# Shaping a minibinder for a Propionibacterium transferase

The target is a Propionibacterium protein of the 4'-phosphopantetheinyl transferase superfamily, possibly just one domain of it.

Target sequence: MCEAEKWPDDSFSALTLPGPRAVLTWSRPLADWRRDVPAGLLTAADRLRLGRLRREQDRSRYATARALLHRAGLIASGLGLIPPGTVVRLRASGTNHGTGRPAPDLPGWQVSISHDTAVVVAFSRVPAGVDTQGLDSGGTIRELTSVFTPDERAWLARHPLDADAVRLWTAKEALLKARGTGFLSDPRLSENDTLRRPGVQLAHWRPFPDATAAMAVLDDEPVDWPQGWTVFGGRDPGTVRPA

Our starting design is a 72-residue minibinder with three helices: NEELFREIDEFLDNLKEEDFDMENLRKLDRFYDRLVKAKEAGPFAEAEEMAKHFALVMVFIHRVMKVIRERR

Co-folded model of the target and the binder:
Amino acid sequence: MCEAEKWPDDSFSALTLPGPRAVLTWSRPLADWRRDVPAGLLTAADRLRLGRLRREQDRSRYATARALLHRAGLIASGLGLIPPGTVVRLRASGTNHGTGRPAPDLPGWQVSISHDTAVVVAFSRVPAGVDTQGLDSGGTIRELTSVFTPDERAWLARHPLDADAVRLWTAKEALLKARGTGFLSDPRLSENDTLRRPGVQLAHWRPFPDATAAMAVLDDEPVDWPQGWTVFGGRDPGTVRPA
Amino acid sequence: NEELFREIDEFLDNLKEEDFDMENLRKLDRFYDRLVKAKEAGPFAEAEEMAKHFALVMVFIHRVMKVIRERR
């Protein structure tokens, strides 16, 4: 029996996007991650990175994300989408600056991870991105005027709540991840404008009352978003028209 | 643009976690603005290096914001 399978069952949330095209898992950062995240889920590269993190909360977020990926893999396996007994891990990659997209050690699947107040993982068959941020970050985000397109800055002016800024920021990050470029692409390019986003379906949910999360999917097939999720910009993906 | 890339690299290499504050967040935002303006000035041979620096500045913006939030 693999120690990686001993995650507490009721300590995380999960859902499957129809198709199924993705499995999402999320939780709070695990306070006692050394006990609760099986050591077998952490690669040698993971352990090296954990040793370089200075803050225990960052270690907790990092380790929690690996456990959530494992749970997403178990759900996919239970649905017959990947072989029974598969332990999904990330391939060793990246630098101290984090310029690479995480890639699972499993052909045909993609992973997107974000952690802050919540830890969120998407394990998907289609290009997808996920991002989460605490709602108390809105004032900080509004100070970052240079990272948004002119249309996005105008949107921020019309939507003055801190939560609005957090929704725009998380939408932006999720979009960039879904396009597969992440931080290697200029966020101000027109193709990275969240309000125009041709070919991208994007919705938000609240993993917790103090946080929001965005999911972006590049897929021609309309996503039937779960109840309570809000399509960013208020547009149904099936009714999007050229601006 | 080699000078801008060098300035960003030197800034990031010297930025310690104890320096993650609003002042340095604003400096990162200004570096981002300079990258956008440099890109608008011309198409180019430096596109890959430009994309790398956009990504690095964004990674650090994200890290600095997280630390600022955690100190509250």
């Amino acid at each position: 029996m693999c120690e990686a399978e001993k995650w507490p069952d009721d300590s995380f949330s999960a859902l499957t996007l129809p198709g199924p095209r993705a499995v999402l898992t999320w939780s709070r950062p695990l306070a006692d991650w050394r006990r609760d995240v099986p050591a077998g889920l952490l690669t040698a590269a993971d352990r090296l990175r954990l040793g370089r993190l200075r803050r225990e909360q960052d270690r907790s977020r990092y380790a929690t994300a690996r456990a959530l990926l494992h749970r997403a893999g178990l759900i996919a396996s239970g649905l017959g989408l990947i072989p029974p007994g598969t332990v999904v891990r990330l391939r060793a990659s990246g630098t101290n600056h984090g310029t690479g997209r995480p890639a699972p050690d499993l052909p045909g699947w993609q992973v997107s991870i974000s952690h802050d107040t919540a830890v969120v993982v998407a394990f998907s068959r289609v290009p997808a991105g996920v991002d989460t941020q605490g709602l108390d970050s809105g004032g900080t985000i509004r100070e970052l005027t240079s990272v948004f397109t002119p249309d996005e800055r105008a949107w921020l002016a019309r939507h003055p709540l801190d939560a609005d800024a957090v929704r725009l920021w998380t939408a932006k990050e999720a979009l960039l991840k879904a396009r597969g470029t992440g931080f290697l692409s200029d966020p101000r390019l027109s193709e990275n404008d969240t309000l125009r986003r041709p070919g991208v379906q994007l919705a938000h949910w609240r993993p917790f009352p103090d946080a929001t999360a965005a999911m972006a999917v590049l897929d021609d097939e309309p996503v039937d978003w779960p109840q309570g999720w809000t399509v960013f910009g208020g547009r149904d993906p099936g009714t999007v028209r050229p601006a | 643009n080699e000078e801008l890339f060098r300035e960003i690299d030197e800034f990031l290499d010297n930025l310690k976690e104890e320096d993650f504050d609003m002042e340095n967040l604003r400096k990162l935002d200004r570096f981002y603005d300079r990258l956008v303006k440099a890109k608008e000035a011309g198409p180019f041979a430096e596109a890959e290096e430009m994309a790398k620096h956009f990504a690095l500045v964004m990674v650090f913006i994200h890290r600095v914001m997280k630390v600022i939030r955690e100190r509250r």

The site on the target combines a hydrophobic patch, including Leu144, Val147, Trp169 and Phe183, with polar and charged surroundings such as Arg55, Arg61, Asp116 and Ser146. The binder faces it mainly with its second and third helices.

Every structure and binding effect here is computed, so however plausible, none is a measurement. Each round makes replacements in the best design so far, which we call the template.

## Round 1: Glu2 to Arg, Asp29 to Asn, Arg69 to Gln

Is this variant an improvement or a regression from the starting design? A predicted improvement, and it becomes the template.

In the third helix, Arg69 forms a salt bridge with the target's Asp116 but sits near its like-charged Arg61. Neutral Gln69 instead hydrogen bonds to the target's Asp116, Thr117, Gln133 and Ser137. Asn29, in the second helix, preserves the hydrogen bonds to the target's Ser146, and position 2 makes no steady contact either way. Gln69 is a plausible contributor, though the three changes are not separated.

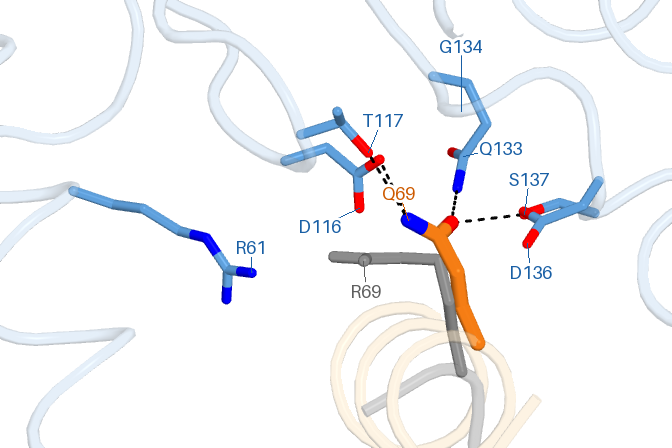
Arg69 to Gln near the target's Arg61, Asp116, Thr117, Gln133 and Ser137, with the old side chain gray, the new one orange and target residues blue. In every panel, a dashed line is a polar contact in that particular model; only those that persist from model to model count as bonds in the text.

## Round 2: Glu17 to Leu, Met65 to Ser

Do these replacements reduce binding? Yes, sharply in the prediction, which finds no reliable pose.

Glu17, in a loop, pairs with the target's Arg55, while Met65 in the third helix rests against the target's Leu144 and Trp169. Leucine cannot form the salt bridge, and small, polar serine is a poor substitute for a long hydrophobic side chain. Either loss could be responsible.

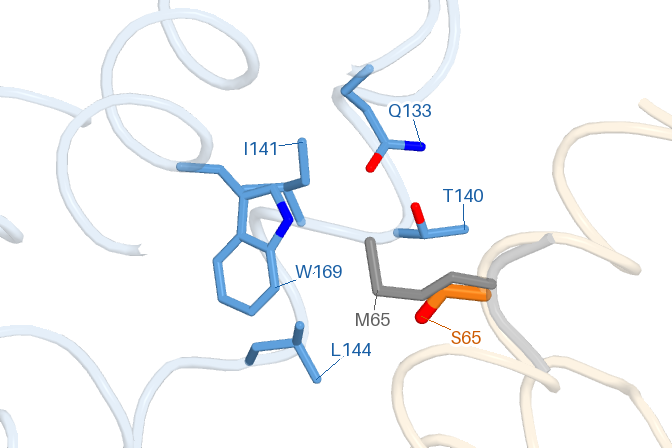
Met65 to Ser, laid onto the template's pose near the target's Thr140, Leu144 and Trp169.

## Round 3: Lys66 to Glu, Glu70 to Tyr

Is this pair tolerated without loss of affinity? No, predicted affinity falls.

Glu66 ends Lys66's like-charge encounter with the target's Arg61 but finds no steady partner. Tyr70 gives up Glu70's salt bridges to the target's Arg55 and Arg61. The binder shifts, placing the tyrosine against the target's Gly100, Arg101 and Pro102, and Glu17 loses its salt bridge too. The new packing apparently cannot make up for these losses.

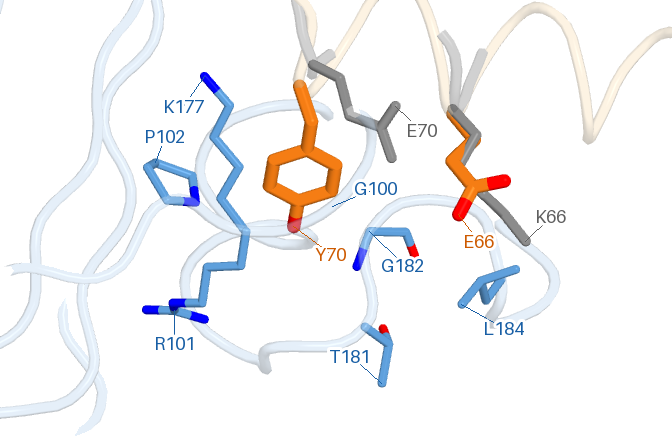
Glu70 to Tyr and Lys66 to Glu near the target's Arg101, Pro102 and Lys177, with the old binder laid onto the new pose.

## Round 4: Tyr32 to Trp, Lys39 to His

Could these second-helix replacements boost binding? Yes, they likely do, according to the model, and both join the template.

Trp32 retains tyrosine's packing against the target's Val147, Phe183 and Pro187, adds Ser146, and moves its hydrogen bond from the backbone of Phe183 to that of Ser146. A broad ring carrying a hydrogen bond donor seems suited to this partly hydrophobic surface, though it is not tested alone. His39 gives up lysine's hydrogen bond to the target's Leu184 backbone and only grazes Asp186.

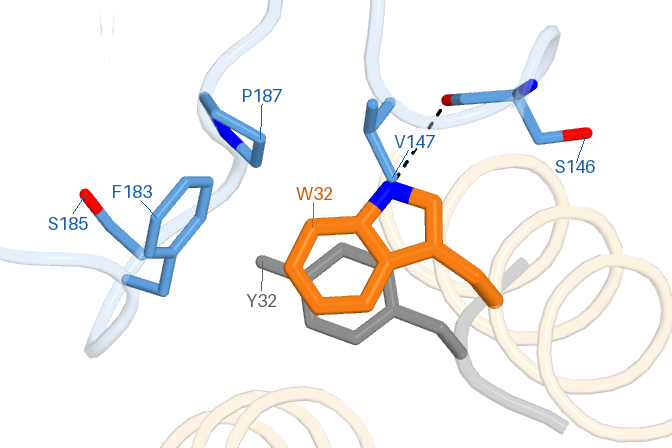
Tyr32 to Trp beside the target's Ser146, Val147, Phe183 and Pro187.

## Round 5: Met22 to Gln, Arg63 to Glu, Arg72 to Gln

Does this trio improve on the template or fall behind? Neither; predicted binding is on par, and the template stays.

Gln22 loosens methionine's packing against the target's Thr140 and Glu143. Glu63 brings a negative charge near the target's Asp58, where arginine had no steady contact. At the binder's tail, Gln72 drops hydrogen bonds to the target's Thr140 and Asp136 backbone. These all look like costs, so the contacts don't explain the tie.

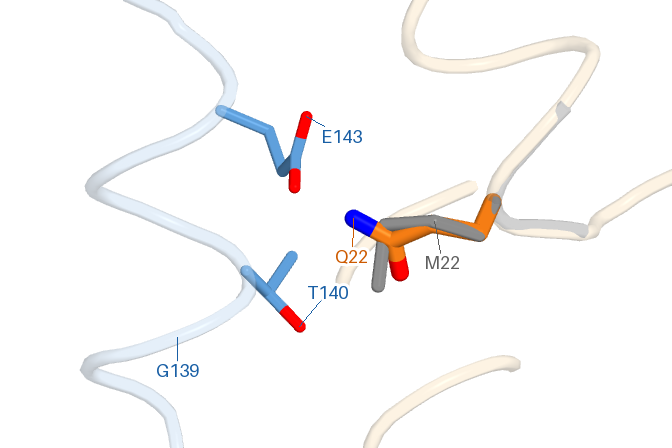
Met22 to Gln near the target's Gly139, Thr140 and Glu143.

## Round 6: Ala51 to Glu, Val59 to Leu, Glu70 to Gln

Do these third-helix changes weaken binding? Yes, the model expects a plain drop.

Glu51 gains hydrogen bonds to the backbone of the target's Phe183 and Leu184, which alanine's side chain cannot make. Leu59 leans on the target's His97, as valine does. Gln70 still touches the target's Arg55 and Arg61 but forfeits both salt bridges. Together with round 3, this suggests that the negative charge matters, although other replacements accompany its removal both times.

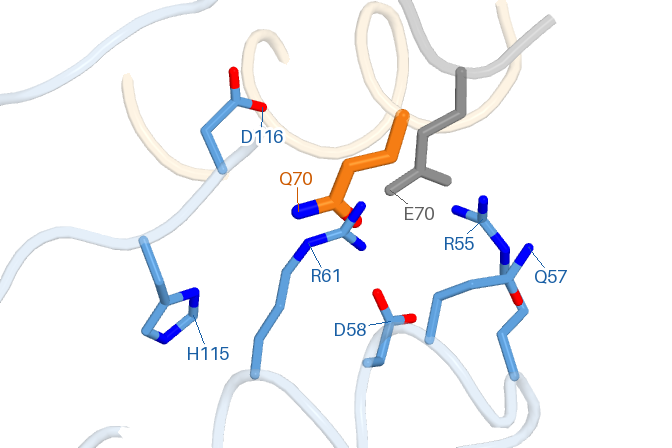
Glu70 to Gln near the target's Arg55, Asp58 and Arg61.

## Round 7: Phe54 to Leu, Lys66 to Arg, Ile68 to Glu

Does the third helix tolerate this set? No, much of the predicted affinity is lost.

Phe54 only brushes the target's Phe183 and Leu184, whereas Leu54 meets Pro187. Arg66 keeps lysine's salt bridge to the target's Asp58 and adds a hydrogen bond to the His115 backbone. Glu68 loses isoleucine's faint contact with the target's Thr140. Nearby, Met65 leaves the target's Leu144 and Gln69 lets go of Asp116. Altering two hydrophobic residues may disturb how the helix sits, but no single cause is clear.

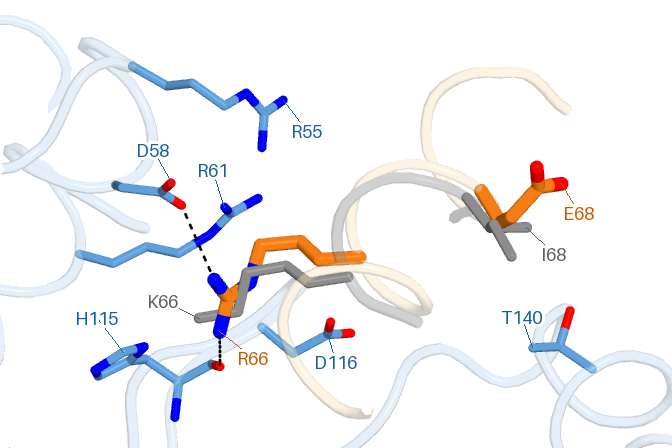
Lys66 to Arg and Ile68 to Glu near the target's Asp58, Arg61, His115 and Thr140.

## Round 8: Arg63 to Gln

Could this replacement strengthen binding? No, predicted binding stays about level, and we keep Arg63.

Neither side chain holds a steady contact with the target, which probably makes this third-helix position permissive. The binder's Met65 slips off the target's Leu144 here too, without evident cost.

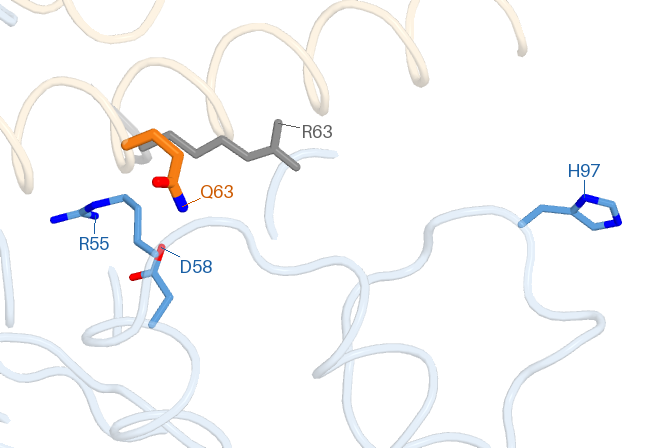
Arg63 to Gln with the target's Arg55, Asp58 and His97.

## Round 9: Phe54 to Leu, His62 to Tyr

Is this pair a step forward or back? A large predicted step back, with no convincing pose.

His62, in the third helix, touches and hydrogen bonds to the target's Glu173. Tyrosine can also donate a hydrogen bond, but its longer reach may not fit. Leu54 replaces a residue with only slight target contact, yet it appears in round 7's steep decline as well, so both remain suspects.

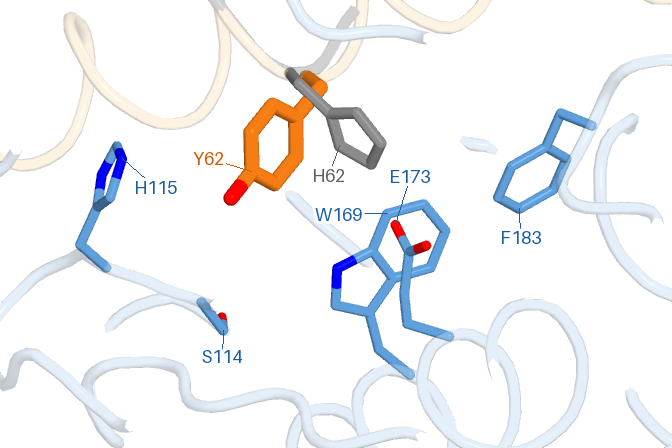
His62 to Tyr, laid onto the template's pose near the target's His115, Trp169 and Glu173.

## Round 10: Asp33 to Gly

Does this replacement reduce binding? No, predicted binding increases, and Gly33 enters the template.

Both residues barely reach the target's Ser146. One turn away in the second helix, however, Asn29 gains hydrogen bonds to the target's Glu143 backbone and, through its own backbone, to Ser146. Glycine usually destabilizes helices, but here removing a side chain may let the helix settle more closely.

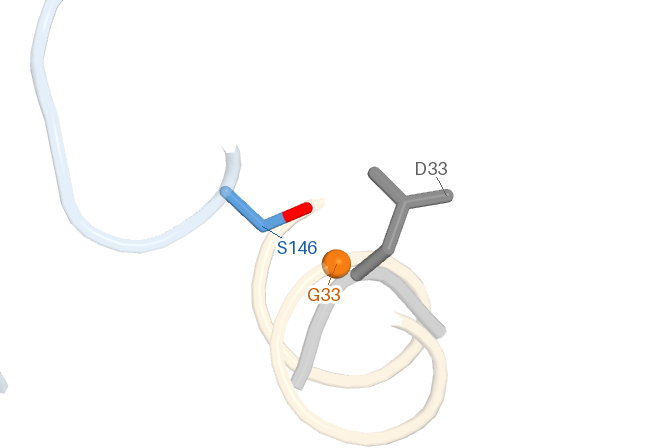
Asp33 to Gly beside the target's Ser146.

## Round 11: Asp21 to Asn

Is this replacement tolerated? Yes, with predicted affinity about unchanged, so the template stands.

This loop position has no steady target contact, charged or neutral. The binder's Lys66 loses its salt bridge to the target's Asp58, hinting that this pairing is dispensable.

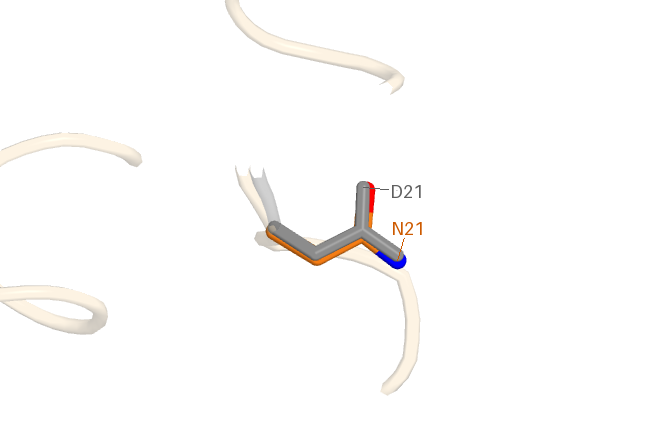
Asp21 to Asn, with no target residue close enough to draw.

## Round 12: His62 to Leu

Could leucine here boost binding? No, predicted binding drops steeply, and no trustworthy pose emerges.

Leucine cannot replace histidine's hydrogen bond to the target's Glu173, and would leave a hydrophobic group facing that carboxylate. This time the change is isolated. Taken with the tyrosine variant, it suggests that the position needs a donor of suitable size and shape.

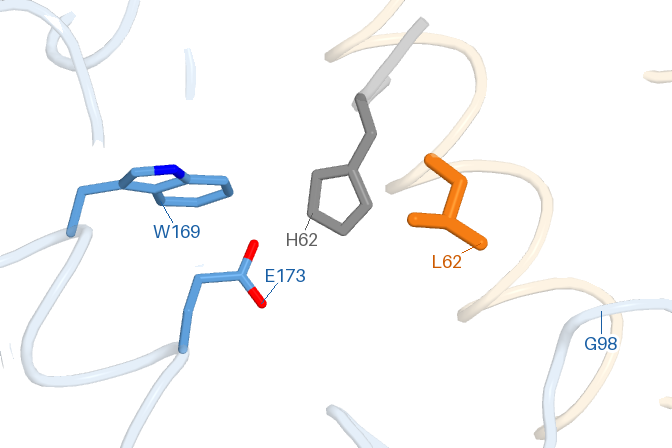
His62 to Leu, laid onto the template's pose near the target's Gly98, Trp169 and Glu173.

## Round 13: Ala47 to Pro, Arg72 to Gln

Is this variant an improvement or a regression? A large regression in predicted binding.

Gln72 again loses the hydrogen bonds to the target's Asp136 and Thr140. Position 47 has no steady target contact before or after, but proline could distort the start of the third helix. Consistent with a shift, the binder's Leu56 and Phe60 now meet the target's His97, while Met65 leaves Leu144.

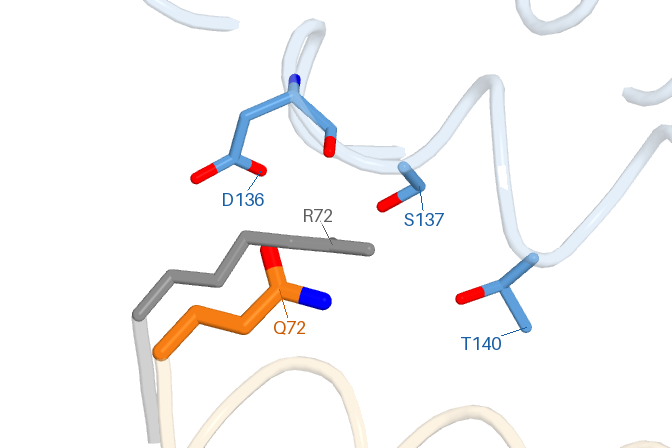
Arg72 to Gln near the target's Asp136, Ser137 and Thr140.

## Round 14: Arg72 to Gln

Does this replacement alone reduce binding? No, predicted binding holds, and the template is unchanged.

Gln72 trades both of arginine's hydrogen bonds for a glancing contact with the target's Asp136, while the binder's Leu25 picks up packing on Thr140. The tail's bonds seem optional, which points to Pro47 as the likely problem in round 13.

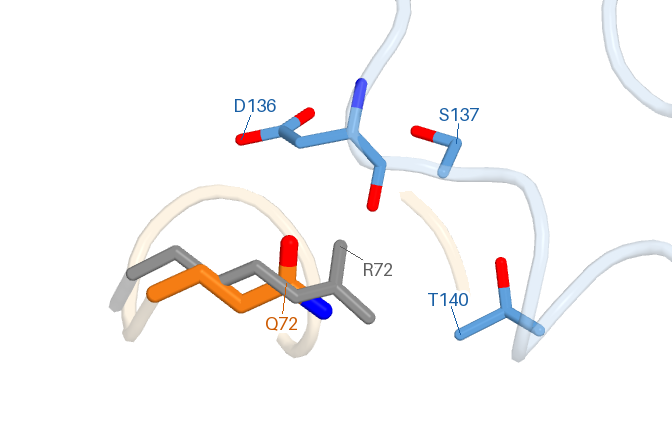
Arg72 to Gln alongside the target's Asp136, Ser137 and Thr140.

## Round 15: Glu10 to Asp, Glu46 to Asp, Arg72 to Gln

Are these three tolerated together? No, predicted affinity plunges, and the model cannot place the binder reliably.

Neither Glu10, in the first helix, nor Glu46, in a loop, steadily touches the target, and losing Arg72's hydrogen bonds is harmless alone. Contacts therefore don't explain the result. Aspartate favors helices less than glutamate does, so an effect on the fold is possible.

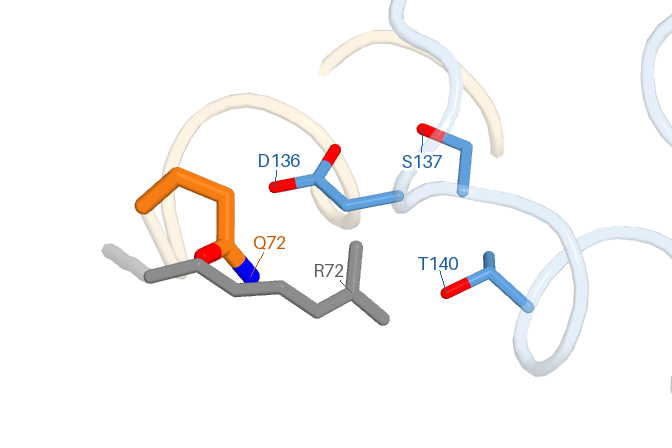
Arg72 to Gln, laid onto the template's pose near the target's Asp136, Ser137 and Thr140.

## Round 16: Glu40 to Gln

Could this replacement improve binding? No, it likely stays level in the model, and Glu40 remains.

Glu40, late in the second helix, has no steady partner, and Gln40 just skims the target's Glu191. Charge seems to matter little at this edge.

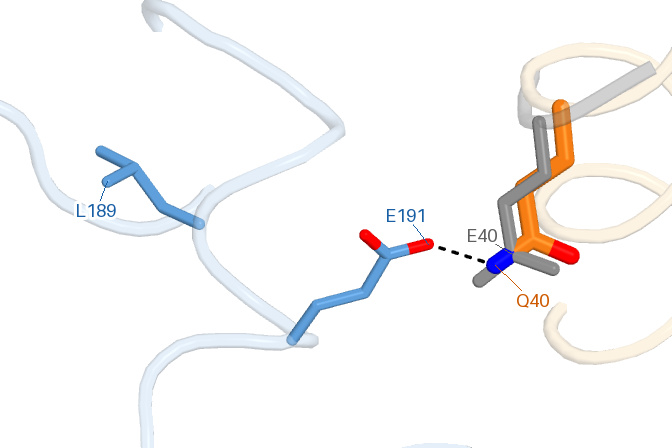
Glu40 to Gln near the target's Leu189 and Glu191.

## Round 17: Trp32 to Phe, Met58 to Tyr, Lys66 to Asn

Does this set fare better or worse than the template? Far worse in the prediction, with no dependable pose.

Phe32 lacks the donor that tryptophan offers the target's Ser146 backbone. Tyr58 puts a rigid ring where flexible methionine fits against the target's Phe183. Asn66 cannot form lysine's salt bridge to the target's Asp58. Round 11 makes that last loss a weaker suspect, but the three are not separated.

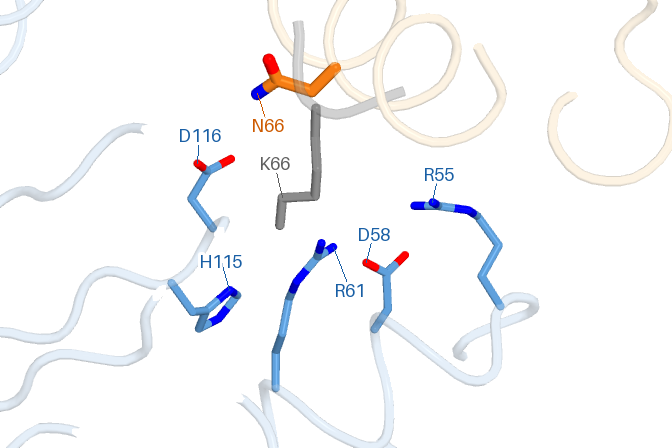
Lys66 to Asn, laid onto the template's pose near the target's Arg55, Asp58 and Arg61.

## What this target wants

The best design is the round 10 template, carrying Arg2, Asn29, Trp32, Gly33, His39 and Gln69. Its interface is modelled with confidence, and its predicted binding is far better than the starting design's.

Final sequence: NRELFREIDEFLDNLKEEDFDMENLRKLNRFWGRLVKAHEAGPFAEAEEMAKHFALVMVFIHRVMKVIQERR

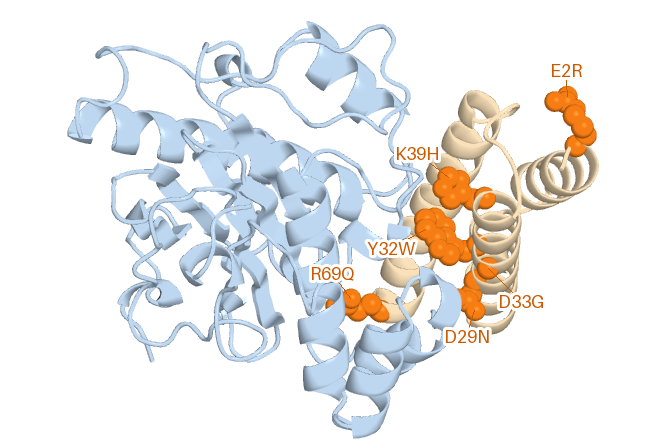
The final complex, with the target pale blue, the binder pale orange and side chains that differ from the start as orange spheres.

The predictions favor a hydrophobic center, with the binder's Leu25, Ile61 and Met65 on the target's Leu144, Met65 also on Trp169, and Met58 on Phe183. Beside it, they favor Trp32 against the target's Ser146 and Val147, Asn29 bonding to that stretch of backbone, and glycine at binder position 33.

Among polar residues, His62 facing the target's Glu173 has the clearest support. The favored design also puts neutral Gln69 by the target's Asp116, acidic Glu17 and Glu70 by its arginines, and Arg26 by its Glu143, though none of these is tested alone.

Binder positions 21, 40, 63 and 72 accept a neutral amide with little predicted effect. The predictions argue against replacing His62 and, less directly, against removing Glu70's charge, shrinking Met65 or Phe54, or putting proline at 47. Even residues away from the interface deserve care, since they may hold the binding helices in place.